Side-chain swaps in an antibody Fv against a Hymenobacter DUF4168 protein

The target, a DUF4168 domain-containing protein from Hymenobacter (possibly one domain of it): MKAKSYILLAVFALFSTTSVMAGGPGDSPLATRAKTMTQQIAAKTHLNEGQYLKVKQLNLQMLTAVETLKKQRNMDTEAVDKQMAEIQDHYEWDLAAILWPRQMVAYREAKASMTAVNLR

The starting binder, an antibody Fv: VH: EVQLVESGGGLVQPGGSLRLSCAASGYTISDYWMNWVRQAPGKGLEWVGDIDPYDGKINYNQNFKDRFTISRDKSKNTAYLQMNSLRAEDTAVYYCARENFLGDDGEGSHYWGQGTLVTVSS VL: DIQMTQSPSSLSASVGDRVTITCRASESVSGLLFNYLNWFQQKPGKAPKLLIYSASNLQSGVPSRFSGSGSGTDFTLTISSLQPEDFATYYCHQLYSTPRAFGQGTKVEIK

A model of the two together, with the target as the first chain:
């Protein structure tokens, strides 16, 4: 659980820092970030068109859940950390359902490489 | 076309052993979850165990972990269920199944063999 | 481990009846986008056949009288107008976590 929480933050940081650059006219900020995250995942995993659309929907839903959690003011830090970890677990379950096993390996290797960089 | 063919079932005495095979065609078995599921006569479906395609890790129903061993041979595109110390309550039809949540087309993905009967009887 | 409980265990119905079968998971089987709950039909001597995936999506080739609903821990399979070929045993099945699990089954019999 603790390692997953750090992996989630590292993945979000990588994709979040690039999401602002790809926004189109009329897209919400979360939709723009979701699109950018999807493009980065597609580059690592070689998504087909059906997978791409589902991953984009999943990314938007994950970012929306994170924003909703950030707006809750009645939770302490430990409770927020637990809910963030749950969001990451659910995200990775759904992502594994969309990706082929070989694509999921590529995703996890990319995520693990980014985590190693962040720890150093 | 995806096909799964079980073999190796038959009559065996209590305490005996059998190895079941699940020959897969139309796909590469190491790319997808492979499950063993059994059904005793007149009873429901019981999950026996699976092979995780990511790392090859084997997960077992705790009721069988000491007696049953799941494996695969990638060169033969075949999964195996080794059953030891068999008991009368192990009498069942044994299925192998490729049990992925979604298939390549984004719809449900579930392929079953026709099953192989194991009868444990004196 | 996630326990799957179906209700009822059996039912008797006539052709044309509306049939409802429920399935409860001891823990949530839902992610952010998907429900990891499938429904299967099994006839005697045959392997199970997938009817519904992700709680509510009809598998190709399955008649539209079958439908599914629910999320989290509570799920329902509905047959809107029972046909002679629908007399079978129905199973819910969770694919959320290992160990995987089936419900005990619901036998639908001719009244």
């Amino acid at each position: 659980m603790k390692a997953k929480s750090y992996i989630l933050l590292a993945v979000f940081a990588l994709f979040s820092t690039t999401s602002v650059m790809a926004g189109g006219p009329g897209d919400s900020p979360l939709a723009t970030r979701a699109k950018t995250m999807t493009q980065q995942i597609a580059a690592k995993t070689h998504l087909n068109e059906g997978q791409y659309l589902k991953v984009k929907q999943l990314n938007l839903q994950m970012l929306t859940a994170v924003e909703t959690l950030k707006k809750q003011r009645n939770m302490d830090t430990e409770a927020v950390d637990k809910q963030m970890a749950e969001i990451q677990d659910h995200y990775e379950w759904d992502l594994a359902a969309i990706l082929w096993p070989r694509q999921m390996v590529a995703y996890r290797e990319a995520k693990a490489s980014m985590t190693a960089v962040n720890l150093r | 076309e995806v096909q799964l063919v079980e073999s190796g079932g038959g009559l065996v005495q209590p305490g005996g052993s059998l190895r079941l095979s699940c020959a897969a065609s139309g796909y590469t078995i190491s790319d997808y979850w492979m499950n063993w599921v059994r059904q005793a006569p007149g009873k429901g479906l019981e999950w026996v165990g699976d092979i995780d395609p990511y790392d090859g890790k084997i997960n077992y129903n705790q009721n069988f972990k000491d007696r049953f061993t799941i494996s695969r041979d990638k060169s033969k595109n075949t999964a195996y269920l080794q059953m030891n110390s068999l008991r009368a309550e192990d009498t069942a039809v044994y299925y192998c199944a490729r049990e992925n949540f979604l298939g390549d087309d984004g719809e449900g993905s579930h392929y079953w063999g026709q099953g192989t009967l194991v009868t444990v009887s004196s | 481990d996630i326990q799957m409980t179906q209700s009822p265990s059996s039912l008797s119905a006539s052709v044309g009846d509306r049939v409802t079968i429920t399935c409860r998971a001891s823990e949530s089987v839902s992610g952010l986008l998907f429900n990891y709950l499938n429904w299967f039909q099994q006839k005697p001597g045959k392997a199970p056949k997938l009817l519904i995936y992700s709680a509510s999506n009809l598998q190709s080739g399955v008649p539209s009288r079958f439908s599914g609903s629910g999320s989290g821990t509570d799920f329902t399979l509905t047959i809107s107008s029972l046909q002679p070929e629908d007399f079978a045993t129905y199973y819910c099945h969770q694919l959320y976590s290992t160990p995987r699990a089936f419900g005990q089954g619901t036998k639908v019999e001719i009244k």

The site is mostly helical, with one stretch around Gln57 and Leu58 and another from His90 to Ile98, followed by a loop carrying Trp100. At the start, CDR-L1 lies against both stretches, while the heavy chain meets Ala97 and Trp100 to Arg102. Binder residues are prefixed H: (heavy) or L: (light), and target residues have no prefix. Numbering is sequential along each chain and follows no antibody scheme.

All structures and binding outcomes here are computed, and none is measured. Each mutant is compared with the parent sequence, meaning the best design up to that point.

1. L:p.Gly31Ala + L:p.Leu33Phe changes CDR-L1, where L:Gly31 grazes His90 and Asp94, and L:Leu33 packs on Gln57 and Leu58 with its backbone hydrogen-bonded to Asp94. Is this mutant predicted to bind more weakly or more strongly than the parent sequence? Result: Far more weakly, most likely, and it is dropped. The model cannot place it reliably on the target. A rigid phenyl ring may fit poorly where leucine lies against the helix, but this mutant alone cannot separate the two swaps.

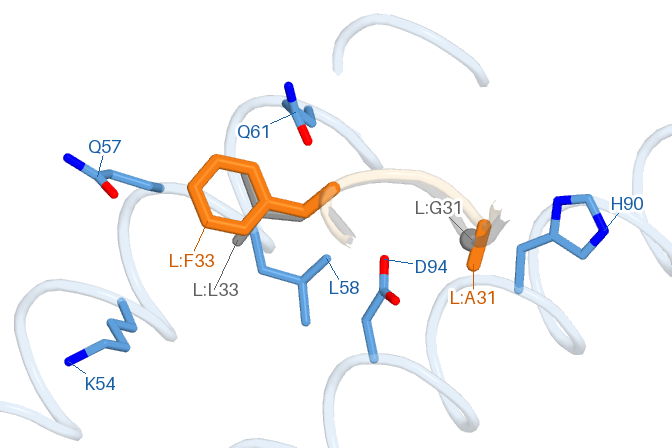
L:p.Gly31Ala + L:p.Leu33Phe near Gln57, Leu58, His90 and Asp94, with old side chains gray, new ones orange and target residues blue. In every panel, a dashed line is a polar contact in that particular model; the text counts only contacts that most of the models share.

2. L:p.Gly31Asp puts a carboxylate on the glycine that brushes His90 and Asp94. Does it improve predicted binding? Result: No, predicted binding is far worse, and the parent sequence stays. No trustworthy pose emerges. A plausible cause is repulsion between the new negative charge and Asp94, which several CDR-L1 hydrogen bonds rely on.

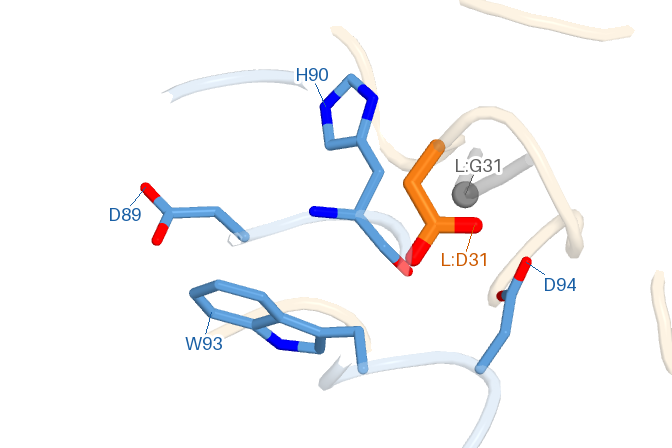
L:p.Gly31Asp laid onto the parent's pose, beside Asp89, His90, Trp93 and Asp94.

3. L:p.Leu32Tyr replaces a CDR-L1 leucine that nestles among Leu58, Met62, His90 and Tyr91, with backbone hydrogen bonds to Gln61 and Asp94. How does the swap alter modelled recognition of the target? Result: Recognition is predicted to worsen greatly, so the swap is discarded. The binding position becomes uncertain. This largely hydrophobic pocket between the helices probably suits the branched shape of leucine better than a flat ring with a polar tip.

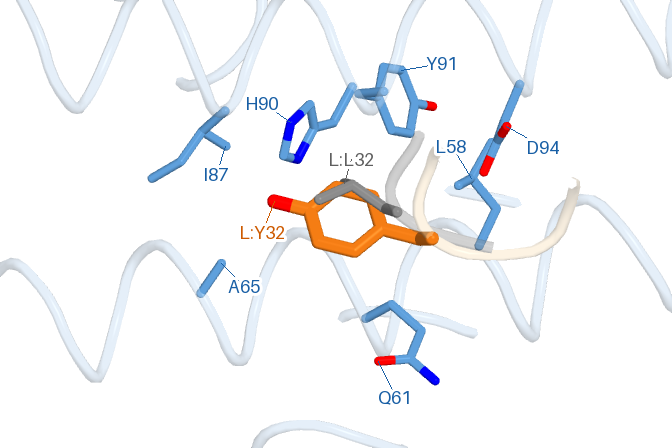
L:p.Leu32Tyr among Leu58, Gln61, His90, Tyr91 and Asp94.

4. H:p.Leu102Phe enlarges a CDR-H3 residue that only skims Ala97. Is the mutant a stronger or a weaker candidate for binding? Result: Stronger, the prediction suggests, and it becomes the parent sequence. H:Phe102 packs on both Lys54 and Ala97, although L:Phe34 gives up its own contact with Ala97. The ring seems to fill space that leucine leaves unused, covering the alanine's methyl group and perhaps the hydrocarbon stem of the lysine.

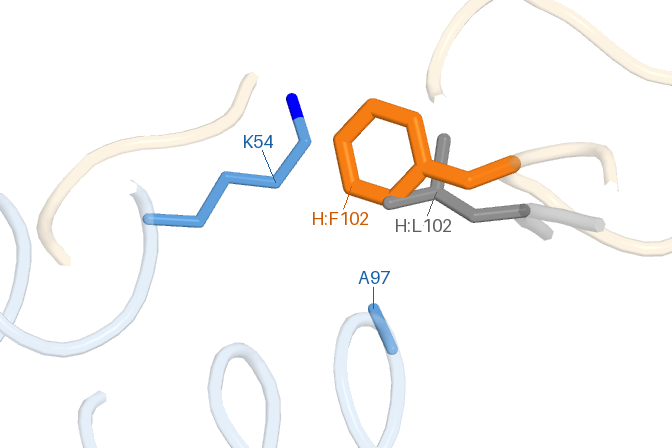
H:p.Leu102Phe beside Lys54 and Ala97.

5. L:p.Leu95Tyr alters a CDR-L3 residue with no lasting hold on the target. Should we expect weaker or stronger binding than with the parent sequence? Result: Stronger, by prediction, and the swap is carried forward. L:Tyr95 makes no steady target contact either, yet H:Asp31 now packs on Trp100, and H:Phe101 on Ile98 and Leu99. The effect is presumably indirect. The tyrosine may help to seat the neighbouring loops, though the contacts do not show how.

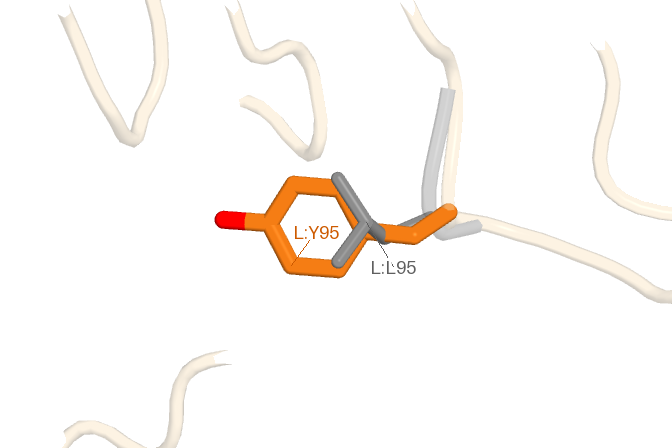
L:p.Leu95Tyr, with no target residue close enough to be drawn.

6. H:p.Tyr54Asn shortens a CDR-H2 side chain that, in the current parent sequence, hydrogen-bonds to the backbone of Ala96 and Leu99 and packs on Pro101 and Met104. Does the model have this mutant binding better? Result: No, it is predicted to bind worse, and tyrosine stays. H:Asn54 keeps only a faint touch on Pro101, and L:Phe34 loses packing on Ala97. Asparagine can form hydrogen bonds, but it is probably too short to reach these backbone groups, and it has no ring to pack with.

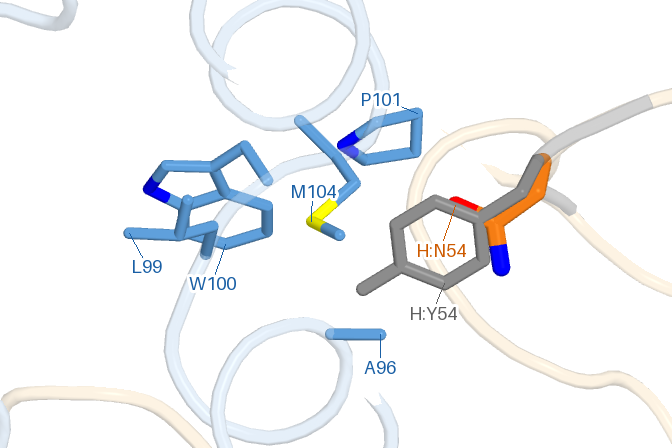
H:p.Tyr54Asn near Ala96, Leu99, Pro101 and Met104.

7. L:p.Gly31Ala + L:p.Thr98Ser changes the glycine at the edge of His90 and Asp94, together with a CDR-L3 threonine that has no stable target contact. What happens to modelled recognition? Result: Recognition is predicted to improve, and both swaps join the parent sequence. L:Ala31 packs on His90, L:Ser98 still lacks a steady contact, and the backbone of H:Gly103 gains a hydrogen bond to Asn48. A methyl group may add packing without the charge that aspartate brings, but neither swap is tested alone, so the credit belongs to the pair. Alanine is evidently tolerated here, which points to L:Phe33 as the likelier problem in mutant 1, although the parent sequences differ.

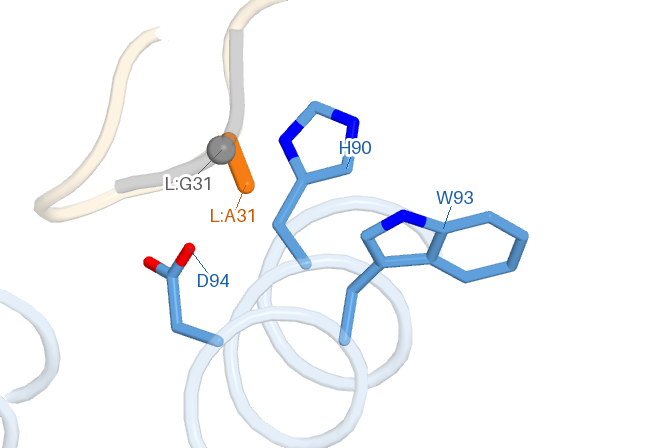
L:p.Gly31Ala beside His90, Trp93 and Asp94.

8. L:p.Leu32Asp puts an acidic side chain in place of the leucine held by Leu58, Met62, His90 and Tyr91. Does the model make this a stronger or a weaker candidate? Result: Far weaker, it seems, and it is set aside. The prediction settles on no convincing complex. Burying a carboxylate among hydrophobic side chains is costly, and nearby Asp94 probably adds repulsion.

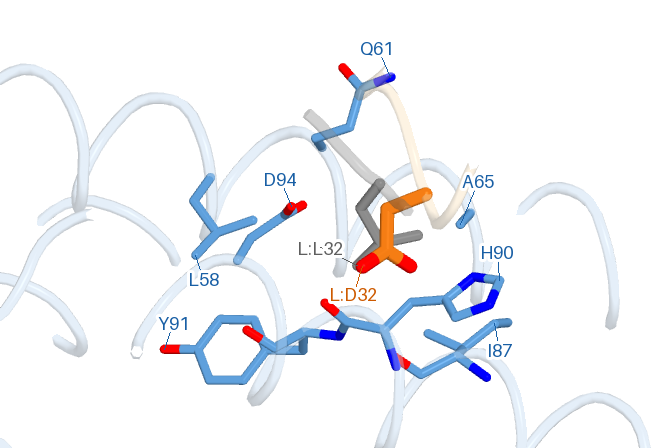
L:p.Leu32Asp laid onto the parent's pose, among Leu58, Gln61, His90, Tyr91 and Asp94.

9. H:p.Asp31Glu lengthens a CDR-H1 residue that now packs on Trp100 and no longer shows its starting salt bridge to Arg102. Would predicted binding be weaker or stronger than for the parent sequence? Result: Probably neither, as the two come out roughly equal, and aspartate is kept. H:Glu31 packs on Trp100 and restores the salt bridge, while H:Asp104 gains packing on Trp100. The extra contacts bring no clear benefit, perhaps because a charge pair near solvent does little more than replace interactions with water.

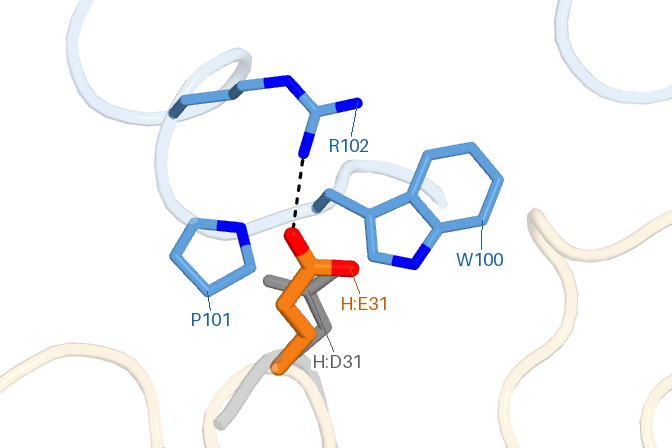
H:p.Asp31Glu near Trp100, Pro101 and Arg102.

10. L:p.Ser30Gln + L:p.Tyr36Leu changes two CDR-L1 residues. L:Ser30 lightly touches His90, while L:Tyr36 packs on Trp93 and Ala97 and hydrogen-bonds to Asp94 and the backbone of Trp93. Does the pair raise predicted binding? Result: No, predicted binding falls sharply, and neither swap is kept. The model finds no dependable placement. Leucine can supply neither the tyrosine's hydrogen bonds nor its aromatic face, which makes it the likelier cause, but the glutamine may also contribute.

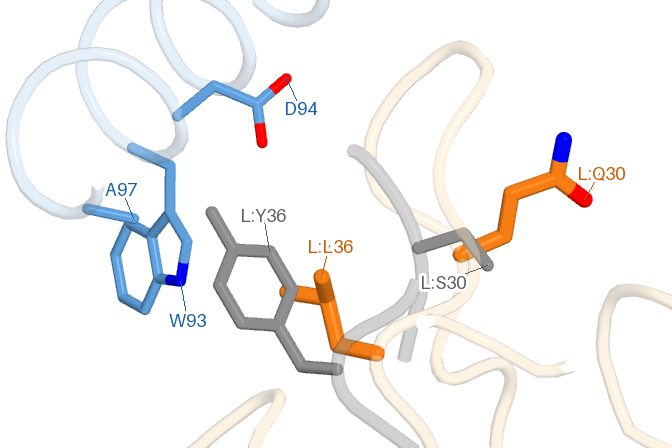
L:p.Ser30Gln + L:p.Tyr36Leu laid onto the parent's pose, near Trp93, Asp94 and Ala97.

11. L:p.Leu32Trp offers the largest side chain to the pocket where leucine meets Leu58, Met62, His90 and Tyr91. How does modelled recognition change? Result: It is predicted to worsen greatly, and leucine stays. L:Trp32 keeps those packing partners and adds Gln61, Ala65 and Ile87, but the backbone hydrogen bond to Gln61 disappears. A large ring can therefore be modelled into the pocket, though it may shift the loop out of its preferred position. Touching more of the target does not guarantee a better fit.

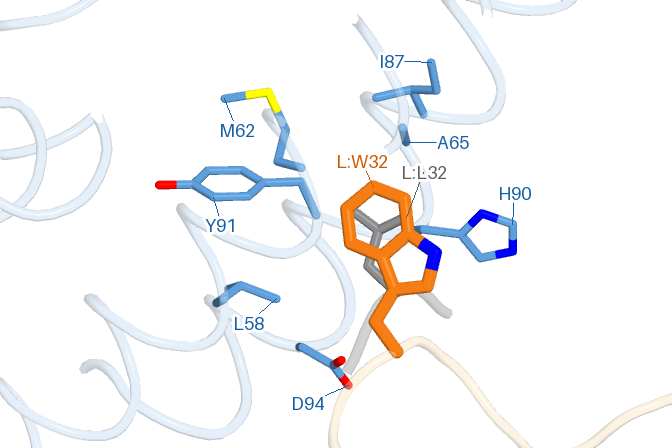
L:p.Leu32Trp among Leu58, Met62, Ala65, Ile87, His90 and Tyr91.

12. L:p.Leu32Ile + L:p.Tyr36Arg replaces both the pocket leucine, whose backbone bonds to Gln61 and Asp94, and the tyrosine that engages Trp93, Asp94 and Ala97. Is this a stronger or a weaker candidate in the model? Result: Much weaker, it appears, so the parent sequence stands. L:Ile32 packs much as leucine does but loses the hydrogen bond to Gln61. L:Arg36 keeps its hold on Trp93 and forms a salt bridge with Asp94, but leaves Ala97. Further away, H:Tyr54 loses its hydrogen bonds to Ala96 and Leu99 and picks up Arg108, while H:Phe101 gains Pro101. The binder seems to sit differently, at a cost the new contacts do not repay, and either swap could be responsible.

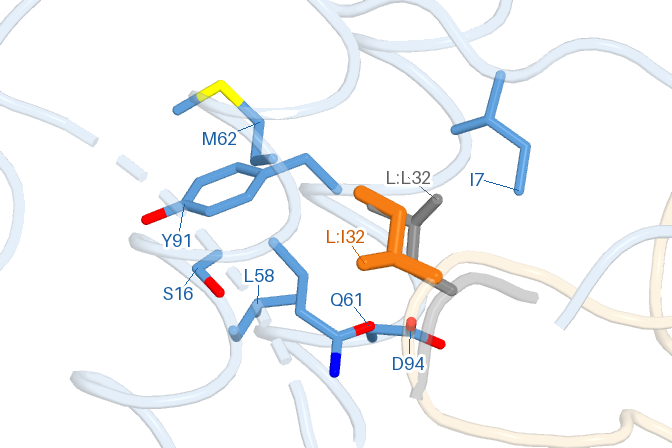
L:p.Leu32Ile with Leu58, Gln61, Met62, Tyr91 and Asp94.

13. H:p.Tyr54Gly removes the side chain that packs on Ala96, Trp100, Pro101 and Met104 and hydrogen-bonds to the backbone of Ala96 and Leu99. Is binding expected to be weaker or stronger than with the parent sequence? Result: Far weaker, according to the prediction, and the swap is rejected. H:Gly54 holds no steady contact, H:Pro53 comes away from Pro101, and the binder shifts on the target. Together with the milder loss for asparagine, this suggests that the tyrosine anchors this end of the interface.

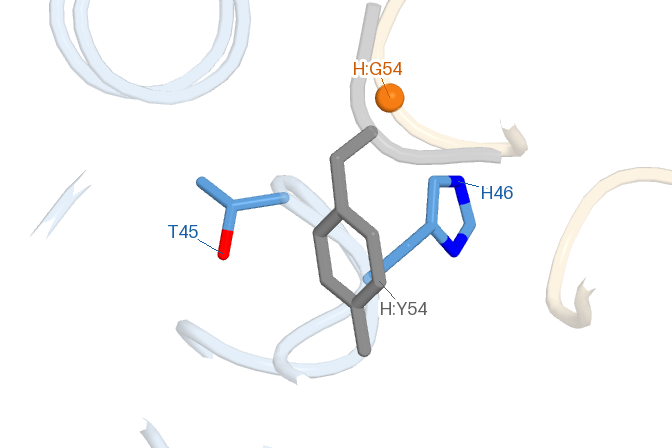
H:p.Tyr54Gly, with the old binder laid onto the new pose and Thr45 and His46 drawn.

14. L:p.Leu33Ser puts a small polar residue where leucine rests on Gln57 and Leu58 and bonds through its backbone to Asp94. Does predicted binding go up? Result: No, it drops steeply in the model, and the parent sequence is unchanged. No pose can be assigned with confidence. Serine could in principle keep the backbone bond, so the likely loss is the hydrophobic packing that holds this part of the loop against the helix.

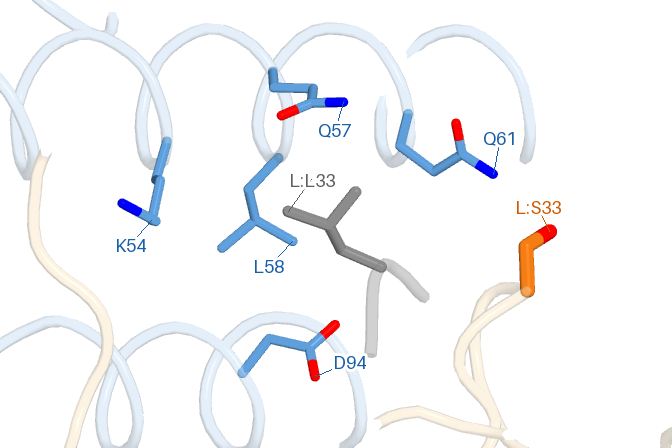
L:p.Leu33Ser laid onto the parent's pose, near Lys54, Gln57, Leu58, Gln61 and Asp94.

The best design overall is mutant 7, which carries H:p.Leu102Phe + L:p.Gly31Ala + L:p.Leu95Tyr + L:p.Thr98Ser. It is predicted to bind far better than the starting design, and its interface is modelled with confidence.

Its sequence: VH: EVQLVESGGGLVQPGGSLRLSCAASGYTISDYWMNWVRQAPGKGLEWVGDIDPYDGKINYNQNFKDRFTISRDKSKNTAYLQMNSLRAEDTAVYYCARENFFGDDGEGSHYWGQGTLVTVSS VL: DIQMTQSPSSLSASVGDRVTITCRASESVSALLFNYLNWFQQKPGKAPKLLIYSASNLQSGVPSRFSGSGSGTDFTLTISSLQPEDFATYYCHQYYSSPRAFGQGTKVEIK

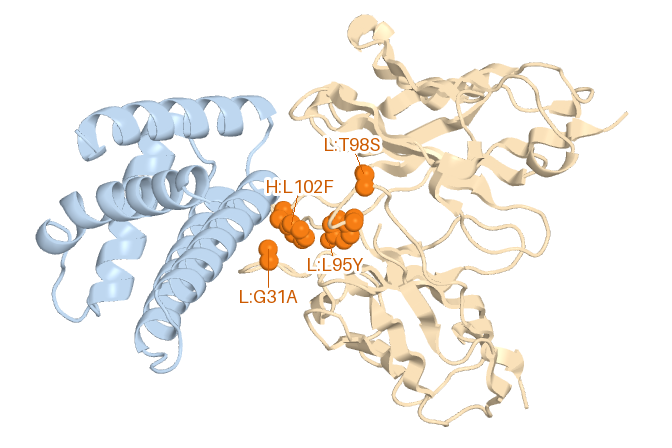
The whole final complex, with the target pale blue, the binder pale orange and the side chains that differ from the start as orange spheres.

The predictions favor a binder that keeps CDR-L1 closely fitted to the helices. That means leucine at L:32 in the pocket of Leu58, Met62, His90 and Tyr91, and leucine at L:33 against Gln57 and Leu58, both with backbone hydrogen bonds to Asp94. Tyrosine at L:36 adds a ring and a hydroxyl at Trp93, Asp94 and Ala97, although its replacements are tested only in pairs. Position L:31 suits a small, uncharged residue.

On the heavy chain, the predictions favor tyrosine at H:54 to reach the backbone of Ala96 and Leu99, and phenylalanine at H:102 to cover Lys54 and Ala97. Tyrosine at L:95 appears to help indirectly, while aspartate and glutamate serve about equally at H:31. They disfavor negative charge at L:31 or L:32, aromatic rings at L:32 and probably L:33, and small side chains at L:33 or H:54. An added salt bridge or a wider footprint is not enough on its own to improve predicted binding.